The starting design was a helical minibinder of 64 residues, set against a GNAT family N-acetyltransferase from Cyanophyceae.

Target sequence: MCDLNIVVVSYSQALREIQKIRRTVFQEEQGVAPELEFDGQDDIAEHFLAYWQGQAVGTARMRQLDESTVKIERLAVLKSARGQGIGRKLMEKVLDRAISQNYSKAVANAQEYVKSLYEKLGFEPVGERFEEAGIPHRKMVKQLSDSTPRSSGEQP

Starting binder sequence: MKKLSEKQKELLHNLMDTFAFILAENDKEAEKEFKKKLKKFIKKIPNKEFKKIAKRRLKFLEEL

Structure prediction before any mutation:
Amino acid sequence: MCDLNIVVVSYSQALREIQKIRRTVFQEEQGVAPELEFDGQDDIAEHFLAYWQGQAVGTARMRQLDESTVKIERLAVLKSARGQGIGRKLMEKVLDRAISQNYSKAVANAQEYVKSLYEKLGFEPVGERFEEAGIPHRKMVKQLSDSTPRSSGEQP
Amino acid sequence: MKKLSEKQKELLHNLMDTFAFILAENDKEAEKEFKKKLKKFIKKIPNKEFKKIAKRRLKFLEEL
């Protein structure tokens, strides 16, 4: 994966590139209605763009749930770039960013039958399996560090 | 979307995000299993409007 670069951006900095990728993957391919896909949380979240061979081909967002916890959402990779490990590298970049920002926990709600994808990234199931609208889920959590805050005035 | 609760919207977001990750990794076994499980669970959905949305979503996914 020699020509992959993943950058942290704000929504406003990269609005058109993020929207183009998400429209393609969620709306066109999966049939998700625009008003369902765009939930009003983008402006306050951090976003990630994956550039592969000089083109923006993937995105993800990191949304703060509380002072110590983030949720990883809206990961999408264009069809032409799939199967190259870009999805995993996006997830890894979000996790690294969360660590650098002193979050101690990352959360995802995974379908039970795909939890192995999250386990390869170091997520673990927490709590009981739960069911919403007839579809079982399991909360997946990754502890990001032992939560030792950086000393005042130090930067990594 | 006026007939969906916030919890139902969150579930749909989790489904769309999960499938997009499967696609990104090009994991054909996970893709097949996701579609199979979704078909099974759609039958159990009690809310008719949510069930209709889930069926439409499955139709799109089967055409990929």

The binder's first helix made most of the contacts. Its Met16 lay against the target's Phe26, Val32, Glu37 and Arg74, its Asp17 paired with Arg74, and its Phe21 sat among largely nonpolar residues including Leu75, Met91 and Tyr118. The second helix rested on the target's Tyr113, and the third ran past Glu29 to Val32. All structures and outcomes here are computed predictions, plausible but untested by experiment.

## Leucine 23 to valine

With leucine 23 changed to valine, binding was expected to stay about level with the starting design, which remained the working design. Both side chains, late in the binder's first helix, lay against the target's Arg82, so the shorter one apparently reached far enough.

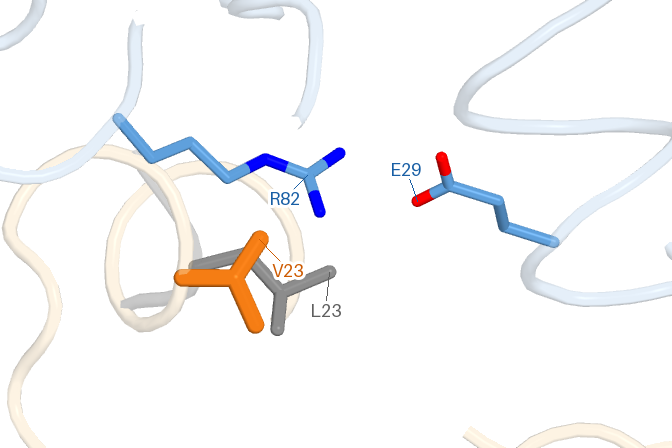
Leucine 23 to valine beside the target's Glu29 and Arg82, with the old side chain gray, the new one orange and target residues blue. Dashes in these pictures mark polar contacts in a single prediction; some don't hold up in repeat predictions, and the text doesn't count them.

## Alanine 30 to glycine

Following the swap of alanine 30 to glycine, the modelled complex was about equally stable, and alanine stayed. Ala30, in the binder's second helix, had only grazed the target's Val114, and glycine made no lasting contact. The binder's Phe21 also lost touch with the target's Leu75, at no evident cost.

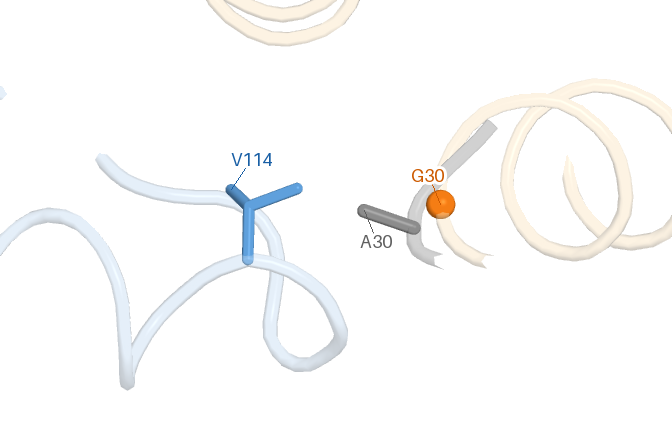
Alanine 30 to glycine, with the target's Val114.

## Leucine 11 to arginine

With the working design as the baseline, leucine 11 to arginine lowered predicted affinity and was dropped. Leu11, in the first helix, had packed against the target's Glu132 and His137. Arginine formed a salt bridge with Glu132 but left His137, and the binder lost contacts with the target's Gln111, Tyr113 and Val32. The new charge pair probably could not repay the lost packing.

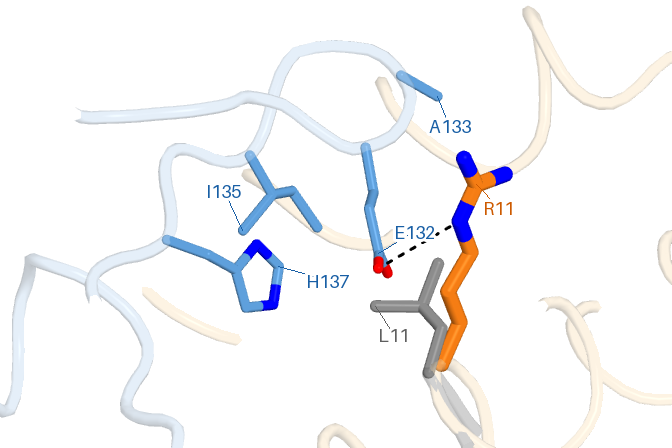
Leucine 11 to arginine, with the target's Glu132, Ala133, Ile135 and His137.

## Leucine 23 to methionine

Leucine 23 to methionine left the predicted interaction essentially alone, so leucine was retained. Methionine met the target's Arg82 as leucine and valine had, suggesting that this contact accepted nonpolar side chains of several shapes.

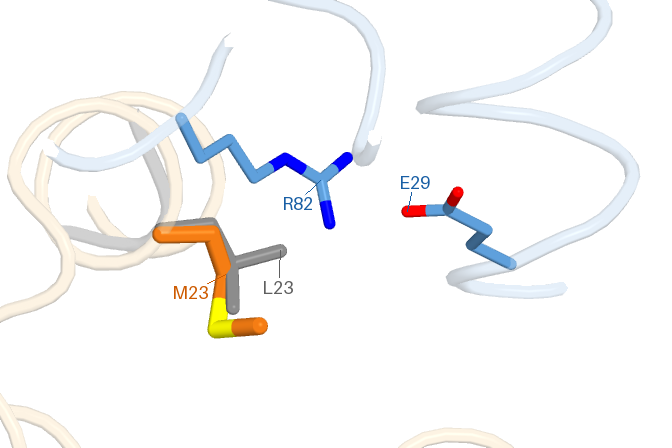
Leucine 23 to methionine, with the target's Glu29 and Arg82.

## Aspartate 17 to proline

For the aspartate 17 to proline variant, computed binding strength shrank sharply, and the swap was discarded. The binder's Asp17 had touched the target's Glu73 and held Arg74 through a salt bridge and a hydrogen bond to its backbone. The variant could not be placed reliably on the target. Proline lacks the carboxylate for those bonds and may also have distorted the first helix.

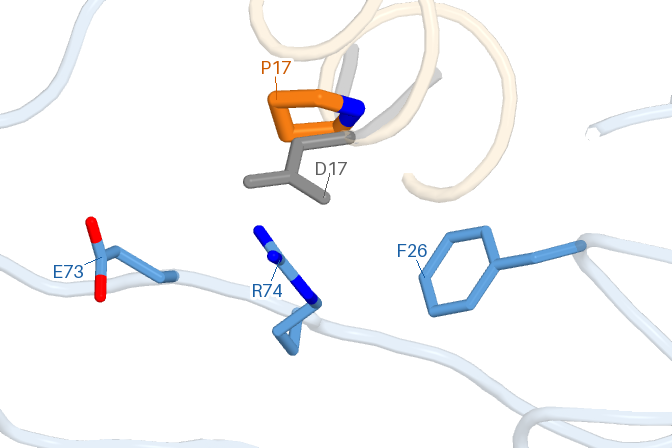
Aspartate 17 to proline, with the target's Phe26, Glu73 and Arg74.

## Aspartate 17 to tyrosine

Once aspartate 17 was changed to tyrosine, binding was expected to fall far below that of the working design, which kept its aspartate. The ring packed against the target's Glu73 and Arg74 but made neither polar link. The binder's Met16 also lost the target's Glu37 and Arg74, while its Phe41 gained Gly134. Together with the proline result, this suggested that the site needed a small polar partner for Arg74.

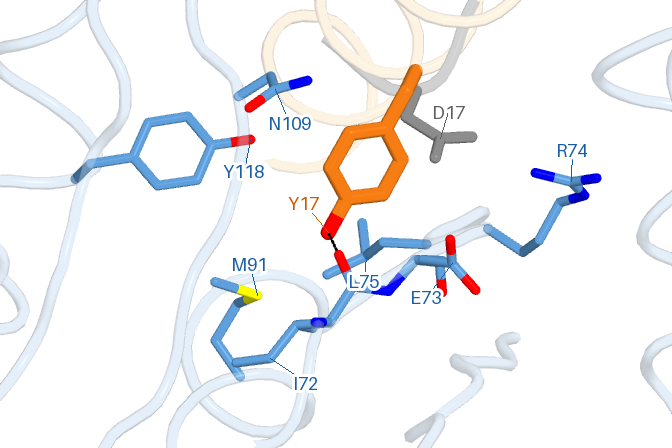
Aspartate 17 to tyrosine, with target residues including Glu73, Arg74 and Tyr118.

## Phenylalanine 34 to methionine

Following the swap of phenylalanine 34 to methionine, the complex was predicted to be more stable, and this variant became the working design. Phe34, in the second helix, had touched the target's Gln111 and Tyr113, whereas methionine kept only Tyr113.

Elsewhere, the binder's Leu4 reached the target's Leu36, and its Arg56 packed against Gln30 and hydrogen bonded to the backbone of Glu28. The binder's His13, Arg57 and Phe60 gave up packing against the target's Leu36, Val32 and Gln30, respectively. The flexible methionine may have let the helices settle differently, since its own contacts did not explain the gain.

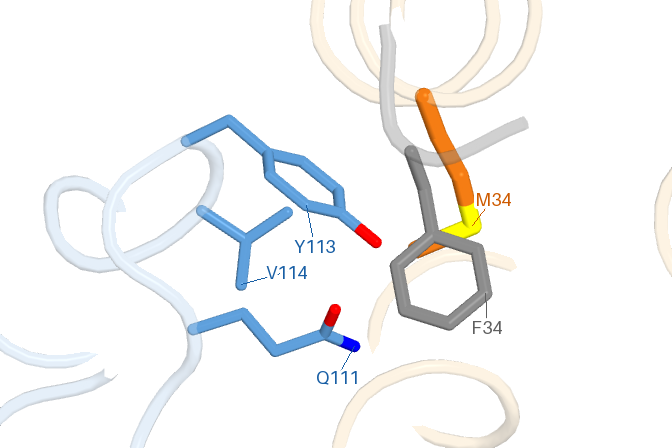
Phenylalanine 34 to methionine, with the target's Gln111, Tyr113 and Val114.

## Leucine 11 to valine

Against this new baseline, leucine 11 to valine lowered predicted affinity and was not kept. Leucine now spanned the target's Glu132, Ala133 and His137, but valine reached only Glu132. The recently gained contacts of the binder's Leu4 and Arg56 disappeared, while His13 and Phe60 recovered earlier ones. Both arginine and valine had lost the target's His137, which pointed to leucine's fit against that ring as the useful feature.

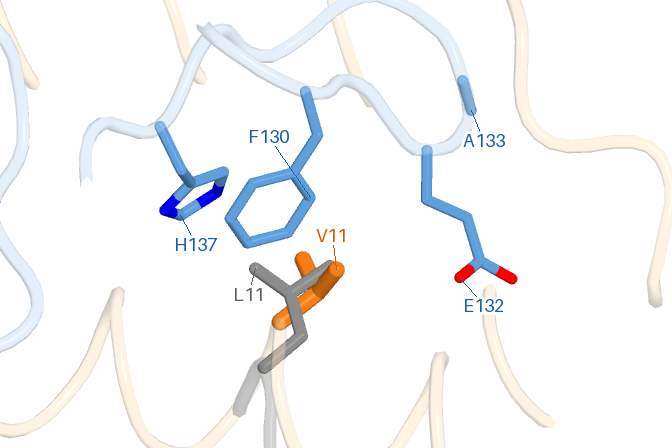
Leucine 11 to valine, with the target's Phe130, Glu132, Ala133 and His137.

## Isoleucine 22 to glutamine

Isoleucine 22 to glutamine weakened the modelled interaction and was set aside. Ile22, in the first helix, had covered the target's Val114 and Leu117, and glutamine kept only Val114. The binder's Leu15 and Thr18 gained hydrogen bonds to the target's Gln111, but a polar amide was probably a poor match for this greasy patch.

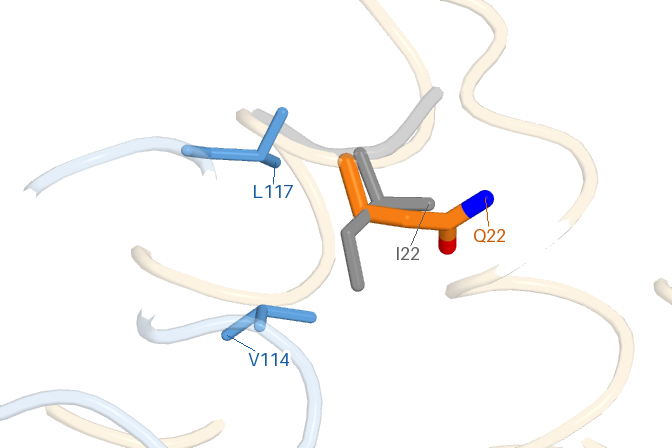
Isoleucine 22 to glutamine, with the target's Val114 and Leu117.

## Methionine 16 to phenylalanine

For the methionine 16 to phenylalanine variant, predicted binding strength dropped steeply, so methionine stayed. The binder's Met16 had fitted among the target's Phe26, Val32, Glu37 and Arg74, with its backbone hydrogen bonded to Gln30. Phenylalanine retained only Phe26 and Val32. A rigid ring seemed unable to follow a space that the slender, flexible chain had filled.

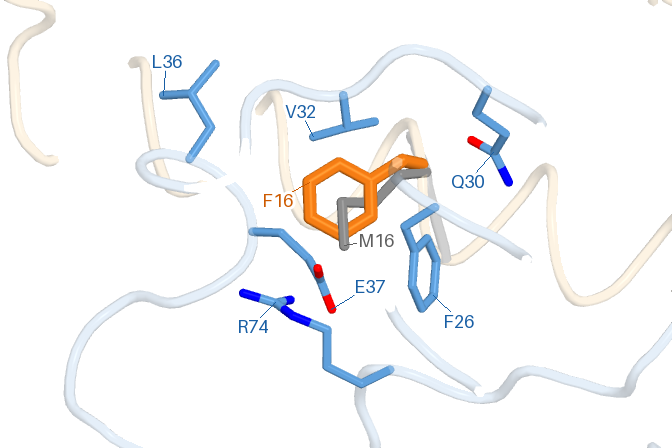
Methionine 16 to phenylalanine, with target residues including Phe26, Gln30, Val32, Glu37 and Arg74.

## Asparagine 26 to glutamate

Once asparagine 26 was changed to glutamate, binding was expected to increase, and the swap joined Met34 in the working design. In the loop after the binder's first helix, asparagine had touched the target's Gly83. The longer glutamate kept that contact and also reached Arg82. Its negative charge may have suited the arginine, although the model showed packing without a salt bridge.

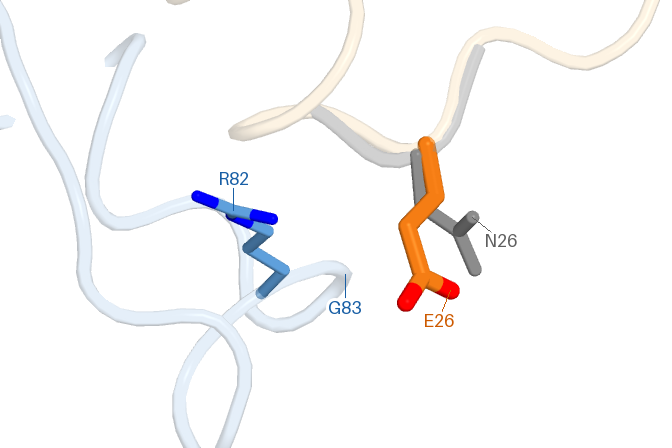
Asparagine 26 to glutamate, with the target's Arg82 and Gly83.

## Leucine 15 to phenylalanine

Following the swap of leucine 15 to phenylalanine, the computed complex was much less stable, and leucine was retained. Both residues packed from the first helix against the target's Gln111 and Ile135, so the contacts did not account for the loss. The ring may simply have been too bulky.

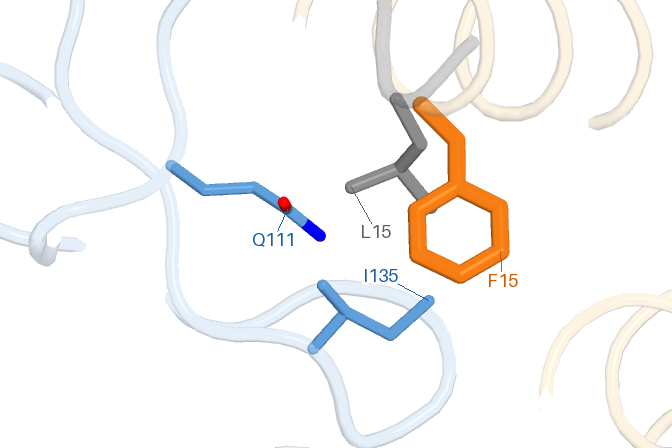
Leucine 15 to phenylalanine, with the target's Gln111 and Ile135.

## Phenylalanine 19 to histidine

Relative to the working design, phenylalanine 19 to histidine greatly lowered predicted affinity and was dropped. Either ring, projecting from the first helix, lay against the target's Gln30, and the variant even added contacts with Val32, Gln111 and Tyr113 elsewhere. These changes left the result unexplained, though the position may have needed a larger, more hydrophobic ring.

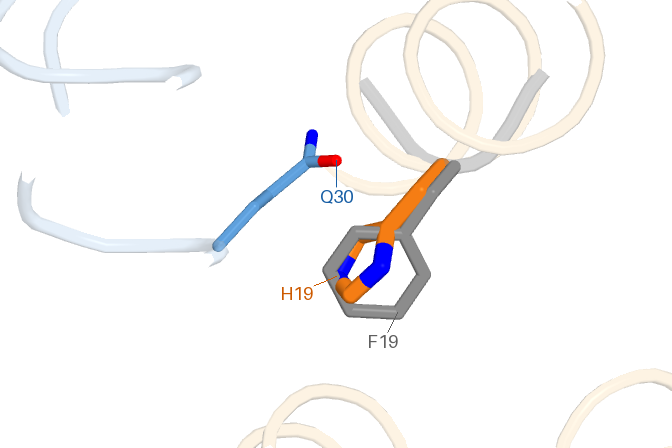
Phenylalanine 19 to histidine, with the target's Gln30.

## Phenylalanine 60 to asparagine

Phenylalanine 60 to asparagine markedly weakened the predicted interaction and was not adopted. Phe60, in the third helix, had rested on the target's Glu29, whereas asparagine touched Gln30. The binder's Asp27, Glu49 and Ile53 lost the target's Leu117, Leu36 and Val32, respectively, although its Lys9 gained Leu36. The large ring had perhaps helped to seat the whole third helix.

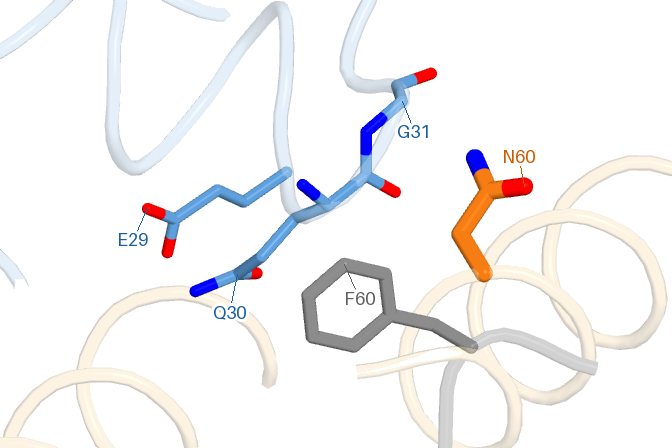
Phenylalanine 60 to asparagine, with the old binder laid onto the new pose beside the target's Glu29, Gln30 and Gly31.

## Threonine 18 to aspartate

For the threonine 18 to aspartate variant, modelled binding strength held roughly steady, and threonine stayed. Both packed from the first helix against the target's Gln111 and Val114, and aspartate added hydrogen bonds to the side chain and backbone of Gln111. The cost of stripping water from a carboxylate may have offset these, as may the binder's lost packing against the target's His137 and Gly87.

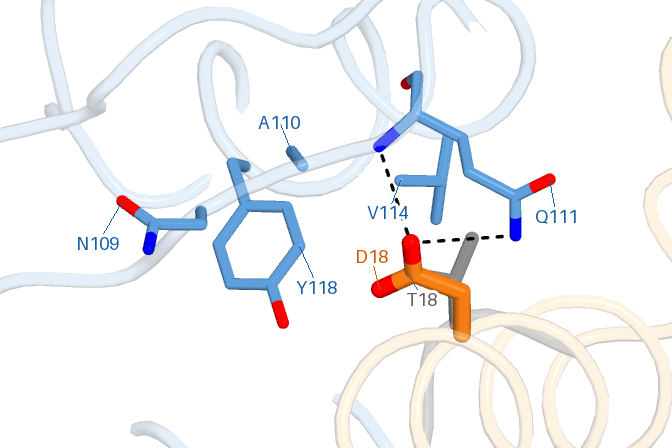
Threonine 18 to aspartate, with target residues including Gln111 and Val114.

## Glutamate 10 to tyrosine

Once glutamate 10 was changed to tyrosine, binding was expected to decrease, and the working design stood. Glu10, early in the first helix, had formed a salt bridge with the target's Lys71. Tyrosine traded this for packing against Phe130 and His137, while the binder's Ile22 lost the target's Leu117. The charge pair appeared to be worth more than the aromatic contacts.

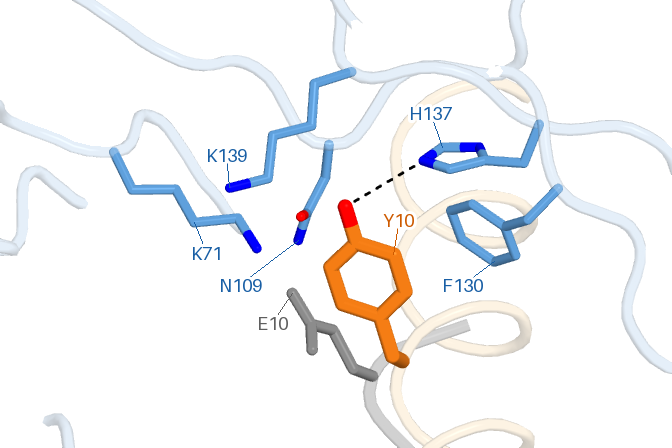
Glutamate 10 to tyrosine, with target residues including Lys71, Phe130 and His137.

## Phenylalanine 21 to arginine

Following the swap of phenylalanine 21 to arginine, the complex was predicted to be far less stable, so phenylalanine remained. The binder's Phe21 had nestled among the target's Leu75, Gly87, Met91, Leu117, Tyr118 and Leu121, and arginine kept only Leu75. The binder's Glu10 and Asn14 also lost their bonds to the target's Lys71, despite some added contact along the third helix. A charged group was probably ill suited to so hydrophobic a pocket.

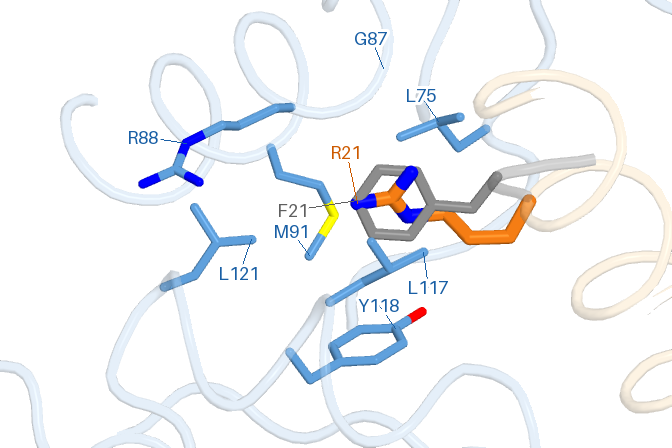
Phenylalanine 21 to arginine, with target residues including Leu75, Met91, Leu117, Tyr118 and Leu121.

## Lysine 7 to glutamate

Lysine 7 to glutamate kept predicted affinity near that of the working design and was not carried forward. Lys7, near the start of the first helix, had only brushed the target's Glu132. Glutamate brought like charges close together, but water may have screened the repulsion at this edge of the interface.

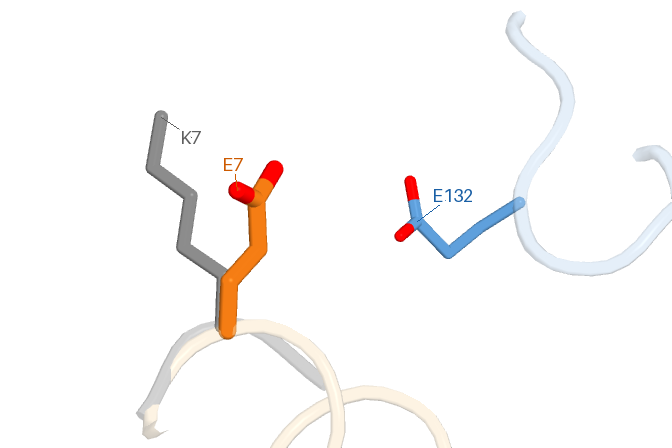
Lysine 7 to glutamate, with the target's Glu132.

## Phenylalanine 19 to leucine

Phenylalanine 19 to leucine weakened the modelled interaction, though less than histidine had, and was left out. Leucine still met the target's Gln30. Elsewhere, the binder's Asn14, Leu15 and Glu49 lost the target's Lys71, Ile135 and Leu36, respectively, while new contacts formed with Tyr113 and Gly31. Both swaps at this position were consistent with a need for size as well as hydrophobicity.

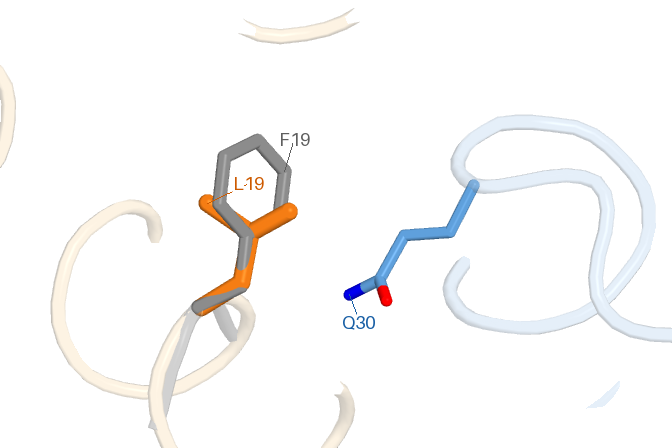
Phenylalanine 19 to leucine, with the target's Gln30.

## What the target favored

The best design carried phenylalanine 34 to methionine and asparagine 26 to glutamate. It had a confidently modelled interface and was predicted to bind far better than the starting design.

Final binder sequence: MKKLSEKQKELLHNLMDTFAFILAEEDKEAEKEMKKKLKKFIKKIPNKEFKKIAKRRLKFLEEL

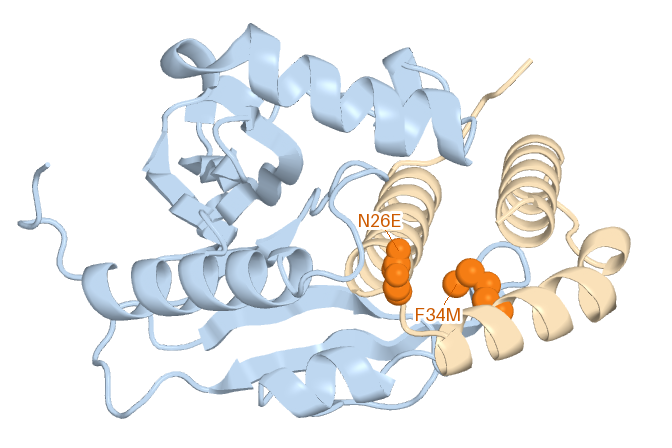
The whole final complex, with the target pale blue, the binder pale orange and the side chains that differ from the start as orange spheres.

The predictions favored a first helix with closely fitted side chains: Phe21 in the target's hydrophobic pocket, flexible Met16 beside its Phe26, and Asp17 bonded to the backbone of its Arg74. Around these, they favored the binder's Leu11, Leu15 and Ile22 for aliphatic packing, Phe19 and Phe60 as large nonpolar rings, and Glu10 opposite the target's Lys71. Methionine was preferred at binder position 34, against the target's Tyr113, and glutamate at 26, beside its Arg82.

Binder positions 7, 18, 23 and 30 tolerated the swaps tried. The changes to avoid, by these predictions, were rings at 10 and 15 to 17, proline at 17, arginine or valine at 11, smaller side chains at 19, and polar or charged replacements at 21, 22 and 60. An added hydrogen bond or salt bridge did not improve predicted binding in the variants that gave up packing at positions 11 and 22.